The surface this antibody Fv covers on MecI, the methicillin resistance regulatory protein of Bacillota, is mostly helix, flanked by a loop and short strands. It mixes small polar side chains with hydrophobic and charged ones.

Target: MLELTNTEQVIMKCIWEIGDNVAVADLLERLKTEYGKEYARTTISVFMSYLRDKGYVTYEKRSHAYVYKPLISEQDYQKELMKRYQKTSFSGSAVEFIRAYLDSQELTAEDLEAIRELVEKKQQEVK

Starting design: VH: EVQLVESGGGLVQPGGSLRLSCAASEITLKGALLRWVRQAPGKGLEWVSDIDPFGDTYYADSVKGRFSISRDNSKNTMYLQMSDLRAEDTAVYYCARIGVIDDVIYSVWGQGTTVTVSS VL: DIQMTQSPASLSASVGDRVTISCQASQDIEKFVNWYQHKPGRAPKLLIFDSNKLQTGVPSRFSGSGSGTHFTLTISSLQPEDIATYYCLQEYDYSPTFGGGTKVEIK

A model of the two together, with the target as the first chain:
Amino acid sequence: MLELTNTEQVIMKCIWEIGDNVAVADLLERLKTEYGKEYARTTISVFMSYLRDKGYVTYEKRSHAYVYKPLISEQDYQKELMKRYQKTSFSGSAVEFIRAYLDSQELTAEDLEAIRELVEKKQQEVK
Amino acid sequence: EVQLVESGGGLVQPGGSLRLSCAASEITLKGALLRWVRQAPGKGLEWVSDIDPFGDTYYADSVKGRFSISRDNSKNTMYLQMSDLRAEDTAVYYCARIGVIDDVIYSVWGQGTTVTVSS
Amino acid sequence: DIQMTQSPASLSASVGDRVTISCQASQDIEKFVNWYQHKPGRAPKLLIFDSNKLQTGVPSRFSGSGSGTHFTLTISSLQPEDIATYYCLQEYDYSPTFGGGTKVEIK
């Protein structure tokens, strides 16, 4: 899975939020209203060609407009991103990755309780 | 050095045809918007045609139905096929590559090729 | 088609003067105006994109502003090498259009 630039990540975030059948006009409006990114239609076409070449989207032309859809789900993208970070920065250790995250965050007691429940649920699945 | 080089201009009679080429070196045309712009003698710049990275083509009303833009990514070249040429098509024709990196638009332009339509 | 009305058609100014060129769109085009400099015998050169973003390598005396229907290009201190014709180009839709151009000369 090829890496995304920061701009490409914002564009994919919008696509994942819209879902299937992403029209250029809806993408541009969401980028503007939710992320403060204003792109000309021709500029977005260039970005979309990059995302297609990286395997993140496919497209159809319907009448006079392109319609896009994601080929990689946001969840799968995030899993791969986390696996890479764990391998490259923490020697593949899940415990060291989690330790670094917990040490770097100002978590509330509510956050910690929620994390504890996620760990318990995961433990039940490993059985 | 990054360069676009136009070729194929010349003298042609009204009703004739010409094919302009725009060859790129040290930069790929793939993934970019490609554009033709012209300037008639004593006039300003006029947009002529675009071809987007997906192969869709767009034309100014003044050339629609007579001109055809195309790209050949394997030859790193763009073309403008001009047919049914008229005196008002006399101009210097520029090709351009429009790309984007991290929200910055980059344009590369050729130096132009001259088309003269005269009897 | 979206029409771009550019003014003035020509101007003369002295070295060091502040120069302002205007472009009016026939409809709201958000910020999607680019400004080009064109000198005889040379390729057009992109100065400003998306109304106010300065292109790499362009001197900081060039600036742009505007949104909606009215846009300006400003040269804060005119230099001899700025003699050229300047064009706005709308890129709001798939049929870009140039303004008529402004020829800038030095007195």

All structures and binding outcomes here come from computer prediction, not from experiment. H: and L: mark the binder's heavy and light chains, each numbered sequentially, and unprefixed residues belong to the target.

At the start, CDR-H2 lies against the helix around S49 and reaches Y59, K61 and Y66 on the strands. CDR-H3 meets the same helix and extends to T7 and Y39, while the light chain covers E38 to T42. Each variant is made from, and compared with, the best design so far, the incumbent.

## Heavy 56 and light 30

What does H:D56->N/L:E30->Y do? Predicted affinity falls sharply. H:D56 had a salt bridge with K61 and a hydrogen bond to Y66, while L:E30 had no steady contact. Asparagine gives up the charge and tyrosine adds bulk, but the variant has no reliable pose to show which matters.

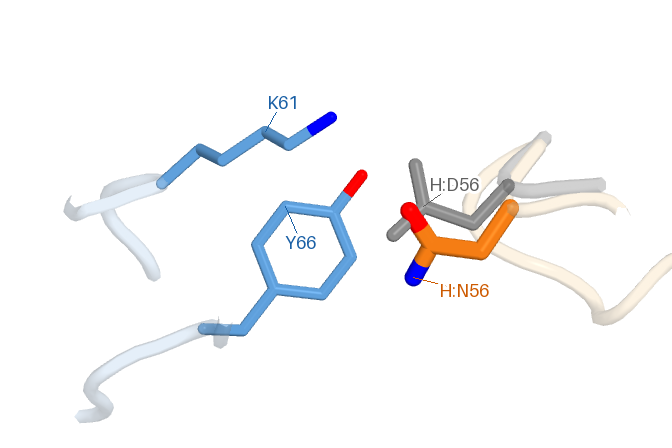
H:D56->N near K61 and Y66, with the old side chain gray, the new one orange and target residues blue. Here and below, any dashes link polar atoms that lie close in one sampled model; the discussion ignores those that don't recur across predictions.

## Heavy 33 and light 32

How does H:L33->F/L:F32->S fare? Predicted binding is about the same, and the incumbent stays. The larger H:F33 reaches beyond T42 to S45 and V46, whereas the small L:S32 keeps A40 but gives up E38 and Y39. Neighboring contacts shift too, and gains may offset losses.

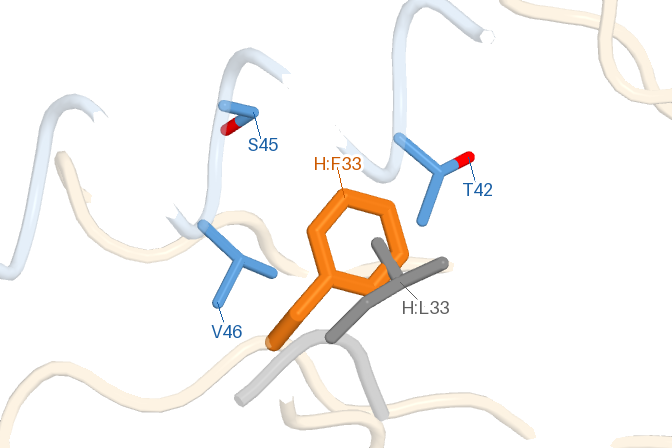
H:L33->F beside T42, S45 and V46.

## Heavy 100

What comes of H:V100->F? Predicted binding is stronger, and this variant becomes the incumbent. Like valine, phenylalanine packs against T43, V46 and F47 and hydrogen-bonds to Y50 through its backbone. The larger ring probably fills this mostly hydrophobic patch better. Elsewhere, H:F54 gains contact with Y68 and a backbone hydrogen bond to Y66, while H:D103 lets go of K37 and Y39.

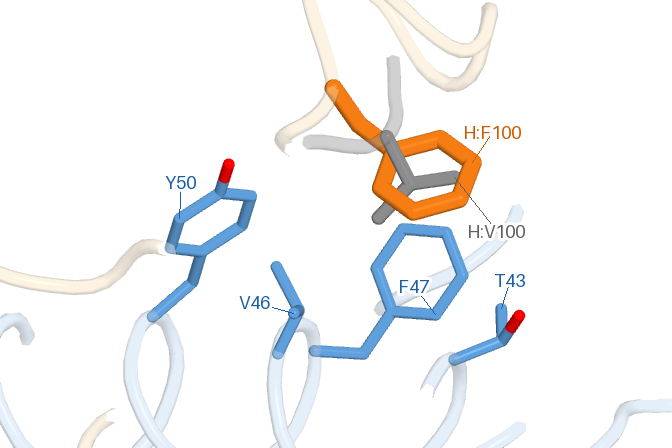
H:V100->F among T43, V46, F47 and Y50.

## Heavy 56 and light 94

With H:F100 in place, what about H:D56->N/L:Y94->E? The pair is expected to hurt. H:N56 trades the K61 salt bridge for a hydrogen bond and leaves Y66. L:E94 gains a salt bridge with R41 but loses the tyrosine's packing on T42. The new charge pair apparently does not cover these losses, though the edits cannot be judged separately.

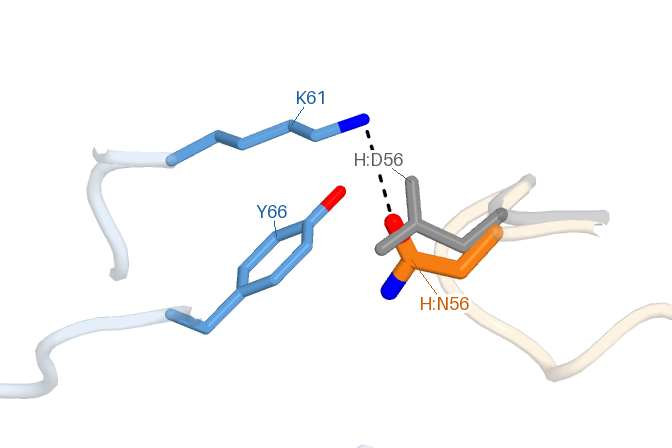
H:D56->N with K61 and Y66.

## Heavy 58

Does H:Y58->F make a difference? Predicted affinity is essentially unchanged, and the edit is not kept. Neither ring has steady contact with the target, so the hydroxyl probably has little to contribute.

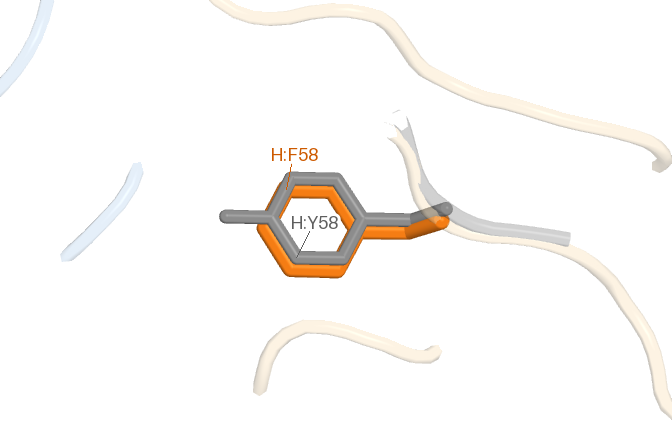
H:Y58->F, with no target residue close enough to draw.

## Heavy 103

What follows from H:D103->G? Predicted binding is much weaker. In the incumbent, this aspartate hydrogen-bonds to T5 and T7, including the backbone of T7. Glycine removes the carboxylate and may loosen CDR-H3, either of which could explain why the model no longer places the binder with confidence.

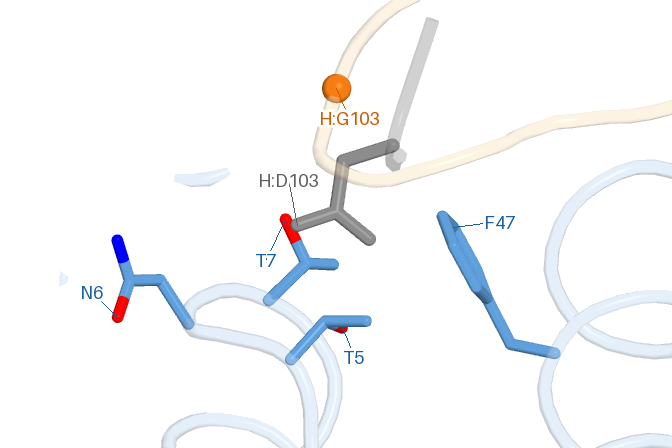
H:D103->G near T5, N6, T7 and F47.

## Light 32

How does L:F32->A compare? It is expected to hurt badly, and the pose becomes uncertain. The ring lay across E38, Y39 and A40, a span that a methyl group cannot cover. Serine was tolerated here alongside H:L33->F in an earlier background, so the cost of losing the ring may depend on support elsewhere.

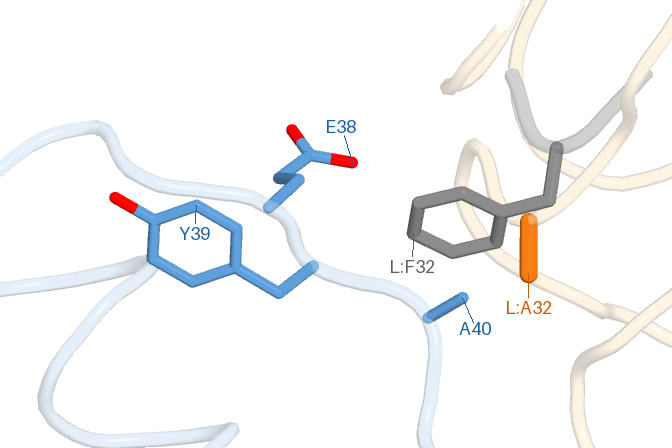
L:F32->A beside E38, Y39 and A40.

## Heavy 54 and light 94

What is the effect of H:F54->A/L:Y94->R? Predicted affinity drops steeply. H:F54 nestled between helix and strands, touching S45, M48, S49, R52, Y59, Y66 and Y68, but alanine only grazes S49 and R52. L:R94 loses the tyrosine's hold on R41 and T42, perhaps repelled by R41. Both edits remove aromatic packing, and their shares of the loss are unknown.

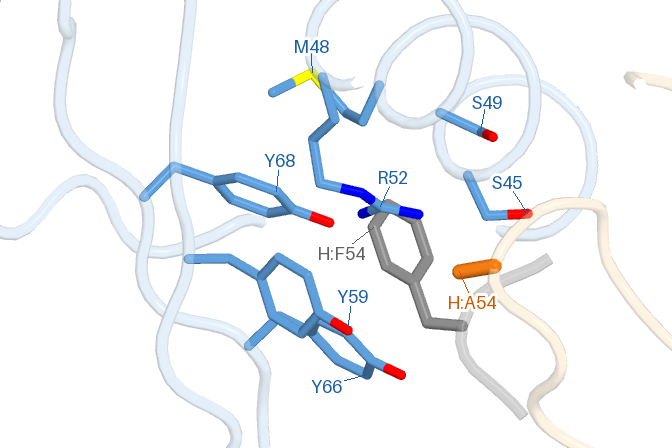
H:F54->A amid S45, M48, S49, R52, Y59, Y66 and Y68.

## Light 50 and 92

Where does L:D50->Y/L:Y92->L lead? Predicted binding is far weaker, with no dependable pose. In the incumbent, L:D50 only brushes E38 and L:Y92 only brushes R41. Such light contacts do not explain the result.

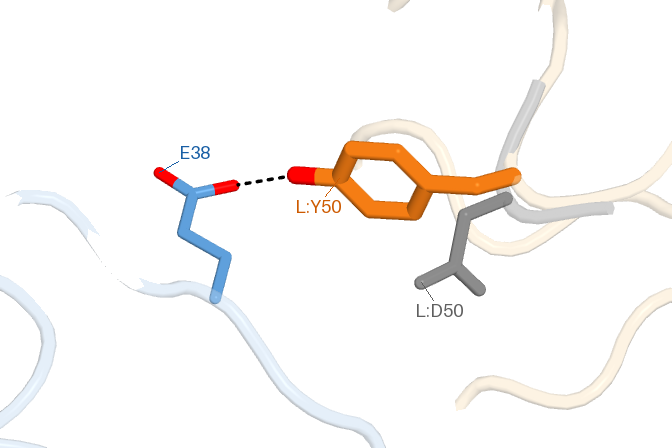
L:D50->Y next to E38.

## Heavy 31

What does H:G31->D bring? Predicted affinity holds roughly level, so glycine stays. Its contact was a backbone hydrogen bond to S49. Aspartate instead packs on Y50 and forms a salt bridge with R52, but also sits near the negative D53, so attraction and repulsion may cancel.

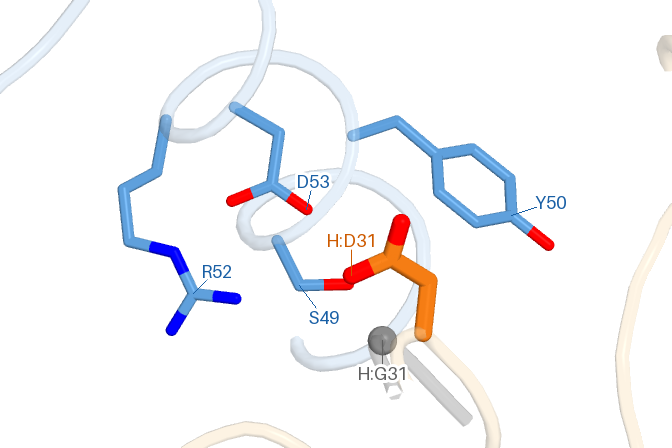
H:G31->D near S49, Y50, R52 and D53.

## Heavy 30 and light 32

How does H:K30->N/L:F32->D turn out? It is expected to hurt greatly, and no trustworthy pose emerges. H:K30 had only a glancing contact with D53. The light-chain edit removes the ring from E38, Y39 and A40 and would put a negative charge near E38, making it the likelier, though unproven, cause.

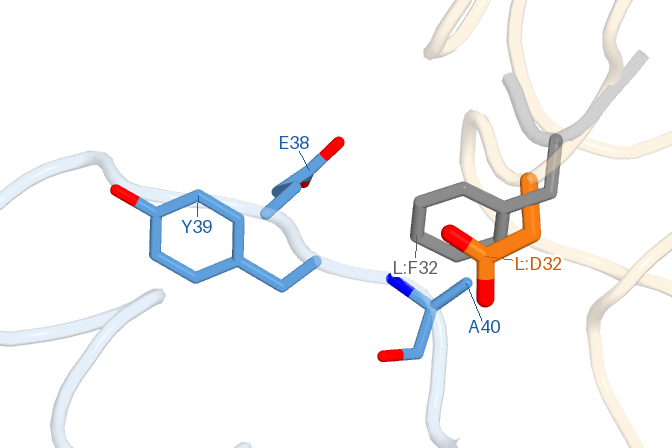
L:F32->D with E38, Y39 and A40.

## Heavy 99

What happens with H:G99->L? Predicted affinity falls a long way. Glycine skimmed V46 and Y50, and leucine now packs on Y50. H:D103 returns to K37 and Y39 but loses its packing on T7, and the backbone hydrogen bonds from H:G31 to S49 and H:F54 to Y66 disappear. The added bulk seems to shift the binder's seating.

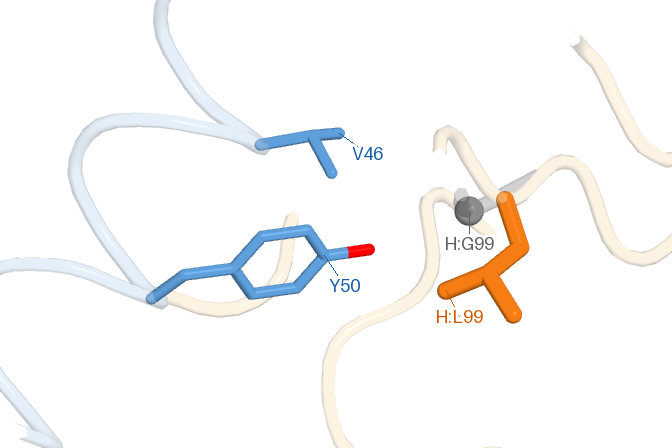
H:G99->L beside V46 and Y50.

## Heavy 53 and 56

What is the result of H:P53->F/H:D56->E? Predicted binding weakens severely, leaving the pose unresolved. Proline sat against S45, V46 and S49, where phenylalanine may be too large or may alter the CDR-H2 turn. Glutamate keeps the charge that paired with K61, but this variant cannot isolate its effect.

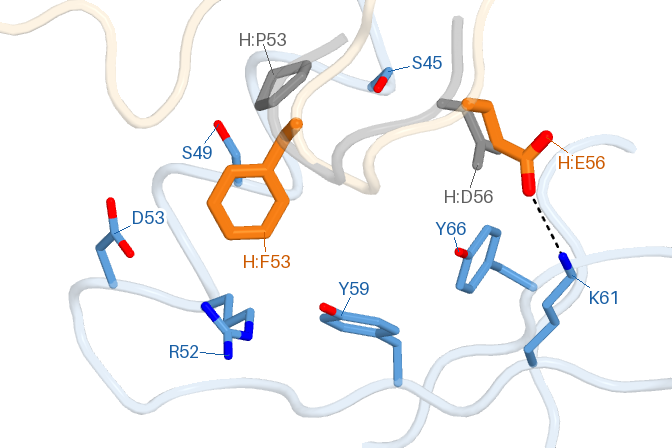
H:P53->F/H:D56->E near S45, S49, R52, D53, Y59, K61 and Y66.

## Heavy 100 and light 32

What does H:F100->Y/L:F32->E yield? Predicted affinity is far lower, and the binder's placement is doubtful. Tyrosine would bring a hydroxyl to the patch of T43, V46 and F47, while glutamate replaces the ring beside E38 with a like charge. Either could be responsible.

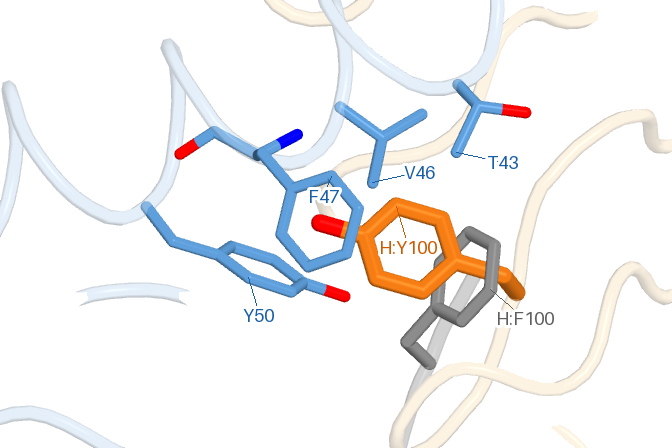
H:F100->Y among T43, V46, F47 and Y50.

## Heavy 53 and 100

How about H:P53->Y/H:F100->R? Together they are expected to hurt considerably, and the model settles on no firm pose. Tyrosine may crowd the helix at S45, V46 and S49, where proline fitted. Arginine would put a charge against V46 and F47, which offer it no partner. Neither edit can be singled out.

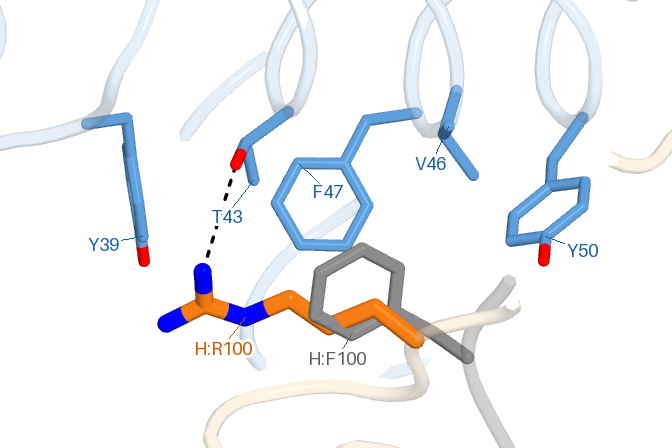
H:F100->R near Y39, T43, V46, F47 and Y50.

## Heavy 31 and 56

What comes from H:G31->L/H:D56->E? Predicted affinity rises, and the variant replaces the incumbent. H:L31 keeps the backbone hydrogen bond to S49 and adds packing on S49, Y50 and D53, without aspartate's charge conflict. H:E56 retains the K61 salt bridge but leaves Y66. Nearby, H:K30 gains a salt bridge with D53 and H:D52 hydrogen-bonds to Y66, while H:P53 and H:F54 shed some contacts.

Leucine's packing is a plausible source of the gain, although neither edit is tried alone. Glutamate's presence here also suggests that H:P53->F was the trouble in the earlier pair.

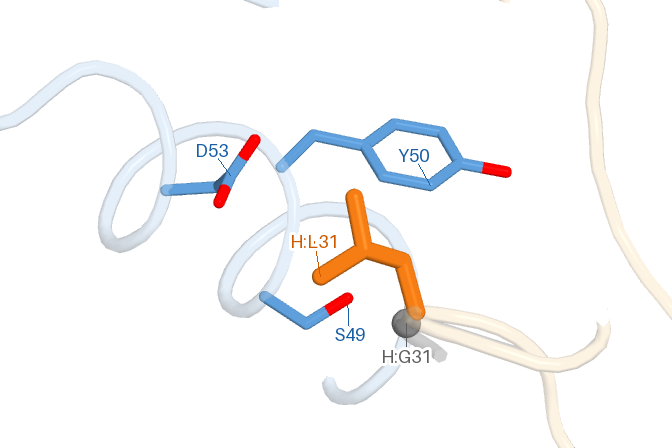
H:G31->L beside S49, Y50 and D53.

## The resulting design

The best design overall carries H:G31->L/H:D56->E/H:V100->F. Its predicted binding is far stronger than that of the starting design, and its interface is modelled with confidence.

Final design: VH: EVQLVESGGGLVQPGGSLRLSCAASEITLKLALLRWVRQAPGKGLEWVSDIDPFGETYYADSVKGRFSISRDNSKNTMYLQMSDLRAEDTAVYYCARIGFIDDVIYSVWGQGTTVTVSS VL: DIQMTQSPASLSASVGDRVTISCQASQDIEKFVNWYQHKPGRAPKLLIFDSNKLQTGVPSRFSGSGSGTHFTLTISSLQPEDIATYYCLQEYDYSPTFGGGTKVEIK

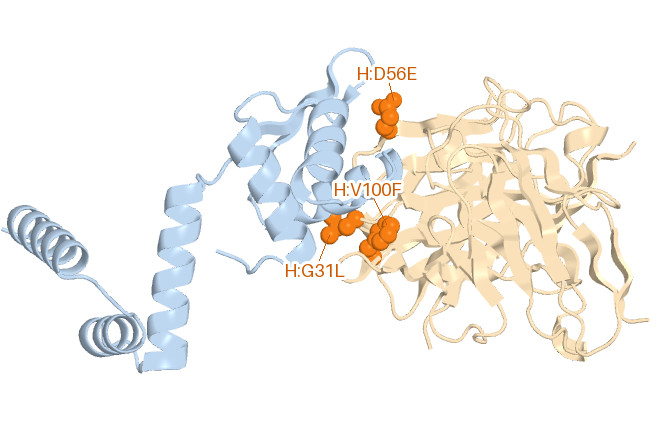
The whole final complex, with the target pale blue, the binder pale orange and side chains that differ from the start as orange spheres.

## What this target wants

The predictions favor hydrophobic packing along the central helix. The clearest case is H:F100 against T43, V46 and F47, an edit that helps on its own. H:F54 fills the space between helix and strands, and H:L31 covers S49 and Y50. On the light chain, the favored design keeps aromatic rings at L:F32, over E38 to A40, and L:Y94, over R41 and T42.

Around this core, they favor matched polar groups: an acid at H:56 for K61, H:K30 for D53 and H:D52 for Y66. They also favor keeping the CDR-H3 aspartates near T5 and T7. In the final model, H:D102 makes those hydrogen bonds while H:D103 packs on T7.

The predictions weigh against bulk at H:G99, glycine at H:103 and alanine at L:32. On the less certain evidence of paired edits, they also disfavor large rings at H:53, alanine at H:54, tyrosine or arginine at H:100, acids at L:32 and charges at L:94. A new salt bridge alone is no promise of stronger predicted binding, especially if it costs packing or sits beside a like charge.